Antibody mutations against a MoaB/Mog domain protein

The chemical problem at this site is that greasy and charged side chains sit close together. Helices and strands present aliphatic and aromatic surfaces right beside lysines and arginines, and an antibody has to accommodate both. The target is a MoaB/Mog domain-containing protein from Eubacteriales, and the binder is an Fv. All structures and binding outcomes here are predictions from modelled interfaces, not measurements.

Target sequence: MTGELIFYAARKTSLCERSLRKSFSELDMIAGESNFAANCKALGELVVSSLQTNDIVFVTGGLDIGGDTDSPSVFARALADNPPKEMKRLKNSSGSDGYVFATESQAIILLPDDPQQIESIMNGALRGFLKRYRENKMIA

Starting Fv: VH: QVQLQQSGPGLVKPSQTLSLTCAISGDSISTLFSAWNWIRQSPSRGLEWLGRIFYFSTWRNDYALSVKSRITINPDTSKNQFSLQLNSVTPEDTAVYYCAREYDDIDGFEMIWGQGTLVTVSS VL: DIQMTQSPSSLSASVGDRVTITCRASQTIYSRLAWYQQKPGKAPKLLIYAASSLQSGVPSRFSGSGSGTDFTLTISSLQPEDFATYYCQQYDDLYTFGQGTKVEIK

The two are predicted to dock like this:
């Protein structure tokens, strides 16, 4: 199971990347390259490109900027014609909630731009989700 | 913390339109990944999902095939409410009607139900 | 439309008995199945989601199993407060409920 990292309107990107790659190693995930999106159009284009070669795309940042350019709003518009079957929140007691947009084969995961919050989410309920998601893909 | 309060008439004549309203407190009707459902229950058919609305870029509706030609569910964002209209009712539409908020997070599937409204379709 | 078939429609059991209720989907719903308990005059209460995940606050005597098309709700030791009607619900493609299983205590 392969995952790619995209940073969008993110702070602490080097620390966030380190936390994510640590979690990828602990989950036996193949880590892709890191990319940066300068705006919401570039974010959409990068995610589409990334999903051609990756199973999962992790988008870090953009949850706290508010308005129509926050990452959840960008993906709600981008997926408007084809809403995924699984749309879930990642509860975060320390900041903005994350989001999961998933089909049976591919997922987009939206994370906060804080390394401690990332580690908490990745080691918490998202860990169980990713293990089950990998198992379902291997069976299918 | 989320609560749903239903209102509407409990008696409707055949061929008329059944109308119910569900008021939401503790959450916004426009919250992403929340869906607002109508479900009914009768002794003959048990629990029957009728339809839902949710906001995902635009307002969207899904209706059960059995009622799709007669049902309308609308949001009222200014009042934080949603409504059910079921046209051309017959006595077979007599049921307890529930509104329900569906909220899907990664740790669980959550459904919060209104108090229920008995609607009798009778002359 | 995904049809859900529960069995039995009703059953009688004694306190302490193991009770099993089955639900069959007309096509695969993977593990996207919920179980509800309903007592007279009240809205249904969620017991199990994702076929086997126990909802917070639900006693551990309740368990769910199955995947694909065949699912089971088990009550390991029936208690007096478990007298109710039980429903399965698929949430893979919109929602469909089973017709219910009434559990009566002898």
């Amino acid at each position: 199971m392969t995952g790619e990292l995209i940073f969008y309107a993110a702070r602490k990107t080097s620390l966030c990347e380190r936390s994510l790659r640590k979690s990828f190693s602990e989950l036996d995930m193949i880590a892709g390259e890191s990319n940066f999106a300068a705006n919401c159009k570039a974010l959409g284009e990068l995610v589409v490109s990334s999903l051609q070669t990756n199973d999962i795309v992790f988008v870090t940042g953009g949850l706290d900027i508010g308005g129509d350019t926050d990452s959840p709003s960008v993906f709600a518009r981008a997926l408007a014609d084809n809403p995924p079957k699984e749309m879930k929140r990642l509860k975060n007691s320390s900041g903005s909630d994350g989001y999961v947009f998933a089909t049976e084969s591919q997922a987009i995961i939206l994370l906060p731009d804080d390394p401690q919050q990332i580690e908490s989410i990745m080691n918490g309920a998202l860990r169980g989700f990713l293990k089950r998601y990998r198992e379902n893909k291997m069976i299918a | 913390q989320v609560q749903l309060q239903q209102s509407g008439p409990g008696l409707v004549k055949p061929s008329q339109t059944l109308s119910l309203t569900c008021a939401i407190s503790g959450d916004s009707i426009s919250t992403l990944f929340s869906a607002w459902n109508w479900i009914r229950q009768s002794p003959s058919r048990g629990l029957e999902w009728l339809g839902r609305i949710f906001y995902f870029s635009t307002w969207r509706n899904d209706y059960a095939l059995s009622v799709k030609s007669r049902i309308t569910i609308n949001p009222d964002t200014s009042k934080n409410q949603f409504s059910l209209q079921l046209n051309s009712v017959t006595p077979e539409d007599t049921a307890v009607y529930y509104c329900a908020r569906e909220y899907d997070d990664i740790d669980g599937f959550e459904m919060i139900w209104g108090q229920g409204t008995l609607v009798t379709v009778s002359s | 439309d995904i049809q859900m078939t529960q069995s039995p429609s009703s059953l009688s059991a004694s306190v302490g008995d193991r009770v099993t209720i089955t639900c069959r989907a007309s096509q695969t719903i993977y593990s996207r199945l919920a179980w509800y308990q309903q007592k007279p005059g009240k809205a249904p209460k969620l017991l199990i989601y994702a076929a086997s995940s126990l909802q917070s606050g639900v006693p551990s005597r309740f368990s769910g199993s199955g995947s694909g098309t065949d699912f089971t709700l088990t009550i390991s030791s029936l208690q007096p407060e478990d007298f109710a009607t039980y429903y399965c619900q698929q949430y893979d493609d919109l929602y469909t409920f089973g017709q219910g299983t009434k559990v009566e205590i002898k």

Numbering runs sequentially along each chain rather than by an antibody scheme. Binder residues carry VH or VL, and unprefixed residues belong to the target. Each variant is built on and compared with the template, meaning the best design so far.

1. My guess from the model is that VH R60F weakens binding. In CDR-H2, the arginine rests against A80 and hydrogen bonds to its backbone. A phenyl ring cannot make that bond, which may be the cost, but the variant's placement is too uncertain to say what the ring does instead. The template stands.

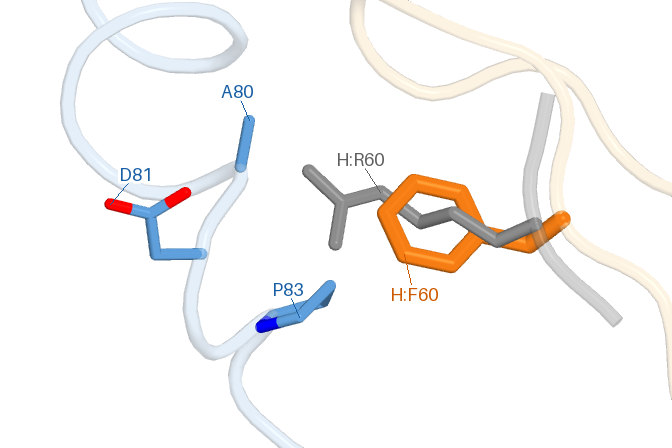
VH R60F near target A80, D81 and P83, with the old side chain gray, the new one orange and target residues blue. Dashes in these pictures mark polar contacts in a single prediction; the discussion ignores those that don't recur across predictions.

2. What VH F33Q with VH Y103E does, basically, is leave predicted binding about as it was. The CDR-H1 phenylalanine lies against M87, K88, R89, Y99 and F101, whereas glutamine reaches only R89. In CDR-H3, the tyrosine's packing on R89 gives way to a glutamate grazing K91. VH L32 also replaces VH F56 against F101. These contacts don't explain why so much lost packing is tolerated, and neither mutation is kept.

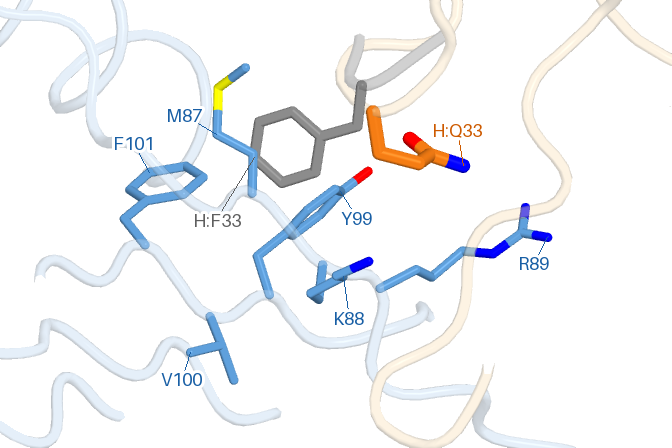
VH F33Q with target M87, K88, R89, Y99 and F101.

3. Note re VH S30T with VH Y103Q: predicted affinity improves greatly. VH position 30 has no lasting target contact either way, and the glutamine leans on R89 as the tyrosine did. The gains are further along CDR-H3, where VH D105 forms a salt bridge with R89, VH I106 reaches V100 and VH D107 meets A125. Perhaps the slimmer side chain lets the loop settle, though the credit can't be divided. Both mutations enter the template.

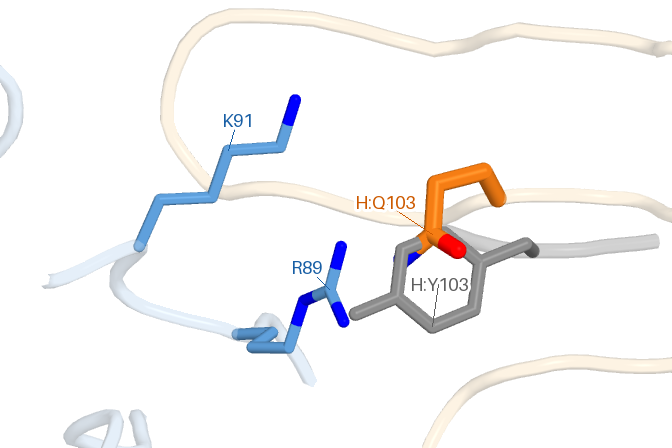
VH Y103Q beside target R89 and K91.

4. I'd guess VH D105N strengthens binding, going by the prediction. The aspartate's salt bridge with R89 disappears, and the similarly sized but neutral asparagine lies against K91. VH Q103 gains a hydrogen bond to K91 and the VH L32 backbone gains one to R89, while VL R32 loses its salt bridge with E86. I infer that the new hydrogen bonds are worth more than the exposed ion pairs, which compete with water. This becomes the template.

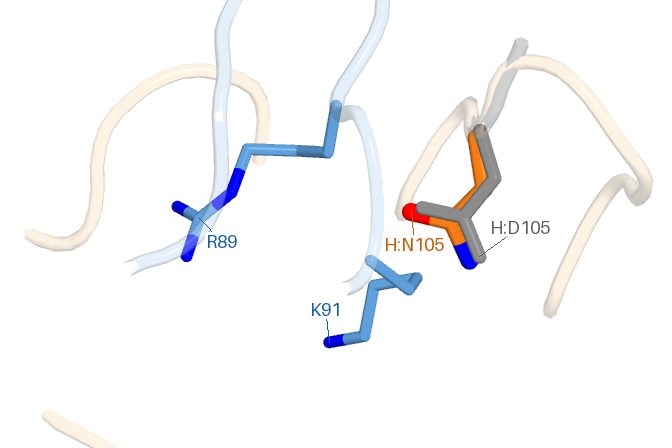
VH D105N with target R89 and K91.

5. What VH I106T does, basically, is boost predicted binding. The isoleucine, in CDR-H3, contacts K88, L90, A125 and F129 and pairs backbone to backbone with R89. Threonine, also beta-branched, preserves nearly all of this but trades packing on A125 for a hydrogen bond to its backbone. The spot apparently suits a small hydrophobic group with a hydroxyl attached. The mutation is kept.

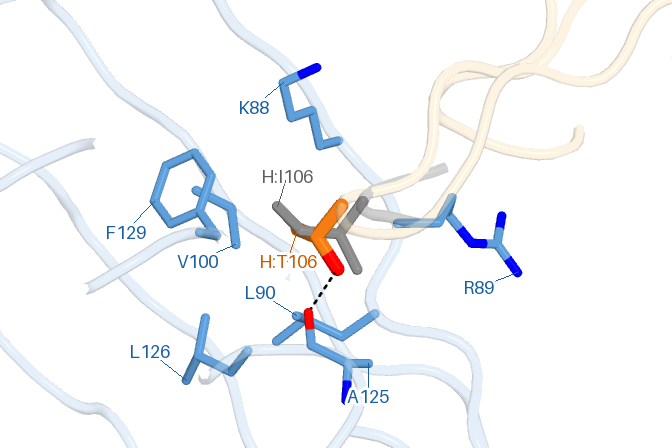
VH I106T among target K88, R89, L90, A125 and F129.

6. Note re VH F56N with VH D104E: predicted affinity drops sharply. The CDR-H2 ring normally covers a hydrophobic patch made of A76, L79, A80, P83, M87 and F101. The CDR-H3 aspartate forms a salt bridge with K88 and a backbone hydrogen bond with R89. The variant docks differently, with the asparagine against N136 and the glutamate just brushing G128. Losing the ring or lengthening the acid could each be responsible, and both are dropped.

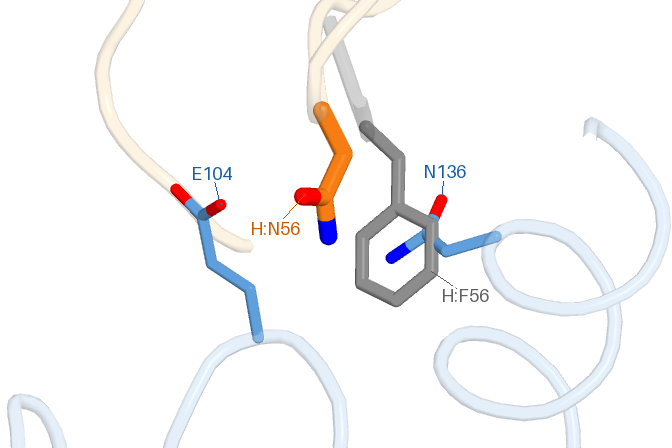
VH F56N with target E104 and N136, the old binder laid onto the new pose.

7. My guess is that VH T58R leaves binding essentially unchanged, as modelled. This CDR-H2 threonine makes no consistent contact, while arginine reaches D81 for a salt bridge. At the rim of the interface, that pairing may only repay the cost of desolvating and ordering a long side chain. The template keeps threonine.

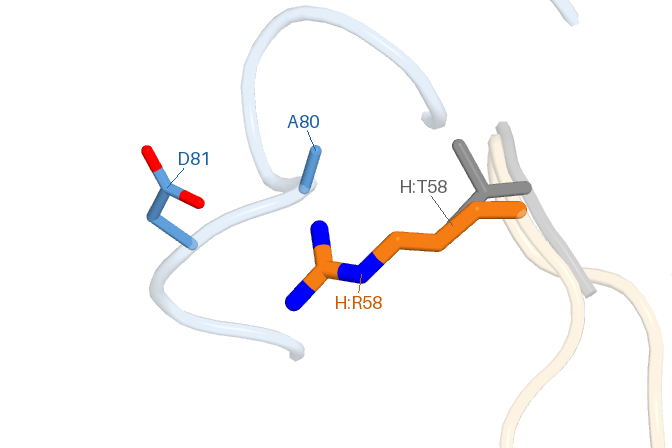
VH T58R near target A80 and D81.

8. What VH F33N with VH T106I does, basically, is slash predicted binding. Asparagine retains only M87 from the ring's broad footprint, and isoleucine gives up the hydrogen bond to A125. VH L32 again takes over F101 from VH F56. Variant 5 suggests the isoleucine accounts for some of the loss, and the missing ring may add to it. Neither is carried forward.

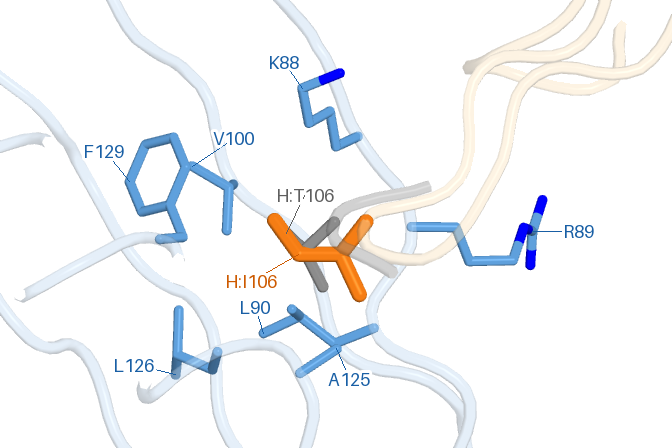
VH T106I with target K88, R89, L90, A125 and F129.

9. Note re VH T31N with VH D104S: modelled affinity is much weaker. The CDR-H1 threonine's faint contact with R89 vanishes. Serine keeps the backbone pairing with R89 but offers K88 only a hydrogen bond in place of a salt bridge. VH L32 also loses its bond to R89, and VH F33 slips off M87 and F101. The charge facing K88 may matter, but CDR-H1 is disturbed too, so the cause is open. The template is unchanged.

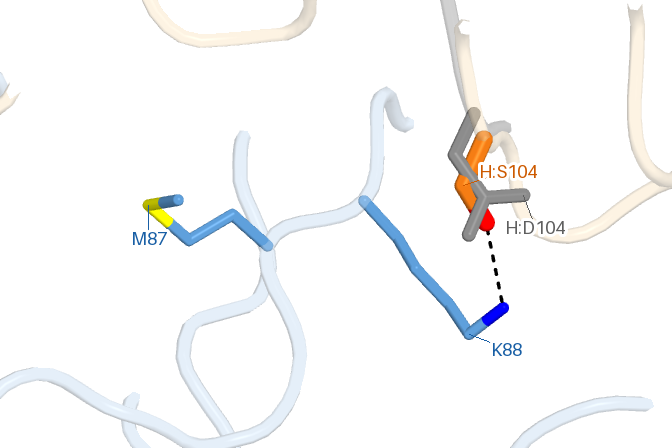
VH D104S beside target M87 and K88.

10. From the model, my guess is that VH N105D weakens binding a great deal. The aspartate contacts R89 and K91 and even forms a salt bridge with K91. However, VH Q103 loses its hydrogen bond to that lysine, VH T106 leaves K88 and VH D107 leaves A125. The ion pair seems to come at the expense of the loop's overall fit, so asparagine stays.

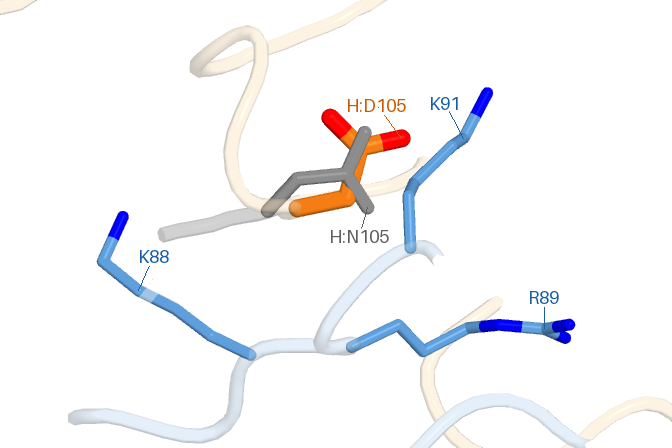
VH N105D with target K88, R89 and K91.

11. What VH F54L with VL Y30P does, basically, is raise predicted affinity. Neither position, in CDR-H2 and CDR-L1 respectively, holds a contact with the target before or after, so the contacts offer no explanation. Proline might stiffen its loop, or leucine might change how neighbouring residues sit, but that is speculation. Both join the template.

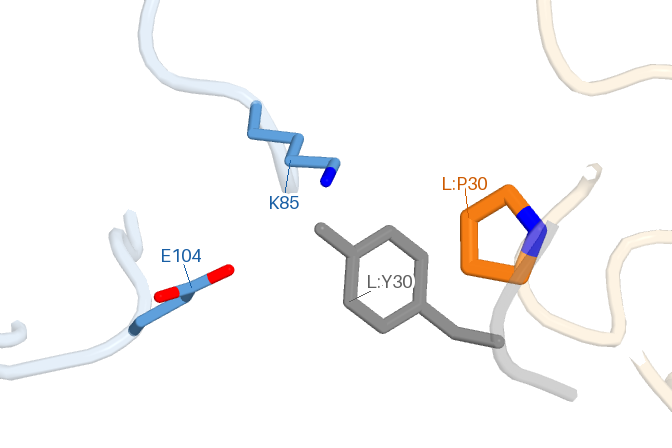
VL Y30P with target K85 and E104.

12. Note re VH L32D with VH T106L: predicted affinity falls steeply. Aspartate keeps the backbone bond to R89 but abandons the CDR-H1 leucine's packing on P72, A76 and Y99, a poor surface for a charge. At VH position 106, leucine adds packing on A125 and L126 but loses the threonine residue's hydrogen bonds to A125 and, in this template, R132. The salt bridge from VH E110 to K91 also goes. Either mutation could hurt, and both are discarded.

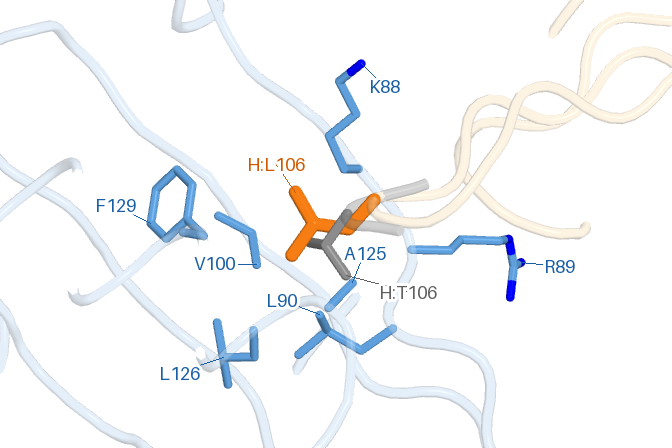
VH T106L among target L90, A125, L126 and F129.

13. My guess, on the computed result, is that VH L32G weakens binding. The backbone bond to R89 survives, but no side chain remains to cover P72, A76 and Y99. VH S57 picks up A76, and VH E110 loses K91. As a lone mutation, this is better evidence that the leucine's hydrophobic bulk contributes, although glycine may also loosen the loop. Leucine stays.

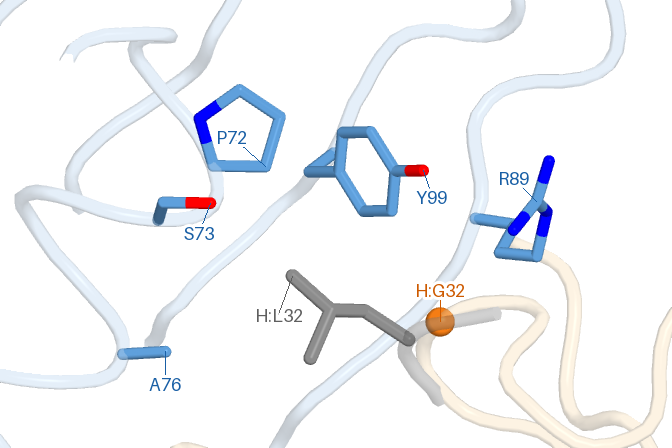
VH L32G with target P72, A76, R89 and Y99.

14. What VH N105D does on the present template, basically, is cut predicted binding severely. Aspartate again touches R89 as well as K91, this time with no salt bridge. VH Q103 loses both residues, and VH T106 again comes off K88. The repeated pattern suggests that asparagine helps position its neighbours, and it is retained.

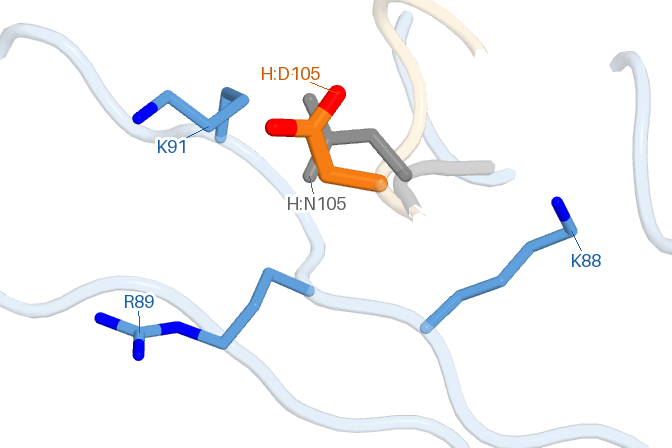
VH N105D beside target K88, R89 and K91.

15. Note re VH Q103L with VL P30Y: expected affinity is far lower. Leucine still rests on R89 but has no amide to hydrogen bond with K91. VH E110 loses K91 too, and VH D107 parts from A125. The restored VL tyrosine stays clear of the target. I suspect the broken polar network around K91, though the reversion may contribute. The template stands.

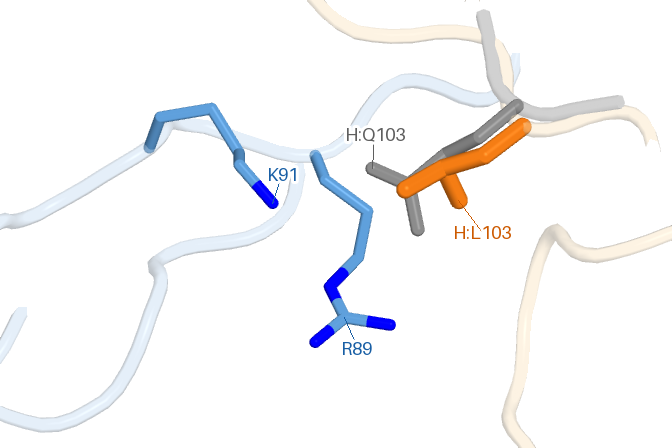
VH Q103L with target R89 and K91.

16. Going by the model, I'd guess VH F33Y with VH N105S weakens binding badly. Tyrosine adds only a hydroxyl yet keeps just M87 of the phenylalanine's contacts, so the space may be tight. Serine touches R89 and K91, while VH Q103 loses its bond to K91 and VH T106 leaves K88, much as with aspartate. The two effects can't be separated, and neither mutation is kept.

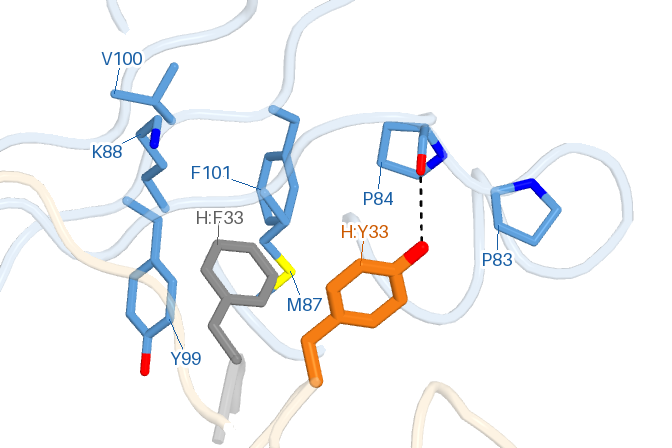
VH F33Y with target M87, K88, Y99 and F101.

17. What VH D107E with VL R32L does, basically, is reduce predicted binding. The longer CDR-H3 acid contacts K91 instead of A125, and VH T106 loses F129. In CDR-L1, leucine removes the arginine's like-charge approach to K85, but also its salt bridge with E86, which is present in this template. Relieving that repulsion seems not to cover the losses, so the template stays.

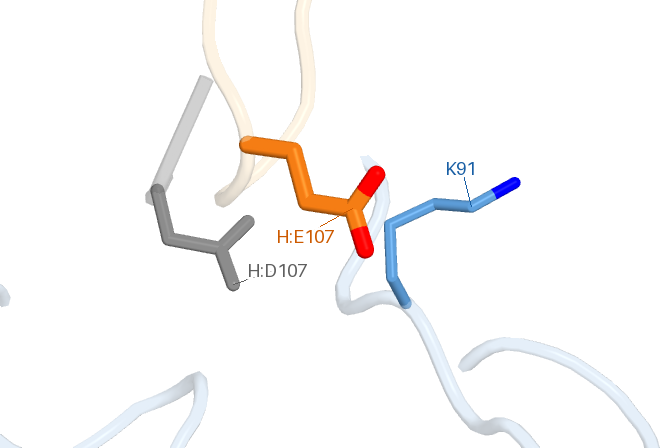
VH D107E with target K91, the old binder laid onto the new pose.

The best design overall is variant 11, carrying VH S30T, F54L, Y103Q, D105N and I106T plus VL Y30P. It is predicted to bind far better than the starting Fv, with a confidently modelled interface.

Final Fv: VH: QVQLQQSGPGLVKPSQTLSLTCAISGDSITTLFSAWNWIRQSPSRGLEWLGRILYFSTWRNDYALSVKSRITINPDTSKNQFSLQLNSVTPEDTAVYYCAREQDNTDGFEMIWGQGTLVTVSS VL: DIQMTQSPSSLSASVGDRVTITCRASQTIPSRLAWYQQKPGKAPKLLIYAASSLQSGVPSRFSGSGSGTDFTLTISSLQPEDFATYYCQQYDDLYTFGQGTKVEIK

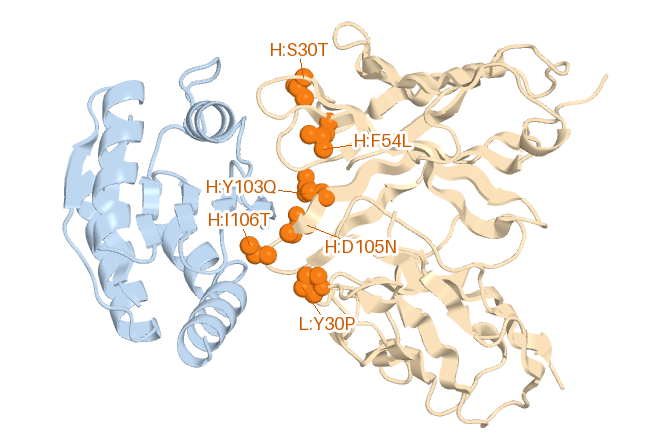
The final complex, with the target pale blue, the binder pale orange and side chains that differ from the start as orange spheres.

So what does this target want? The predictions favor hydrophobic coverage from CDR-H1 and CDR-H2: VH L32 over P72, A76 and Y99, VH F56 on the patch around L79 and M87, and VH F33 against the strands. The case for the rings is less firm, since neither is mutated alone and one variant tolerates glutamine at VH position 33. VH R60 looks worth keeping for its bond to the A80 backbone.

Along the basic K88 to K91 stretch, the predictions favor backbone hydrogen bonds to R89 and well-placed polar side chains. That means VH D104 facing K88, the neutral amides VH Q103 and VH N105 at K91, and VH T106 touching L90 and F129 while bonding to A125. They argue against stripping the side chain from VH L32, putting a purely aliphatic residue at VH position 106, or placing aspartate at VH position 105 just because the target is positive there. An added salt bridge is not enough by itself, so check what happens to the neighbouring contacts.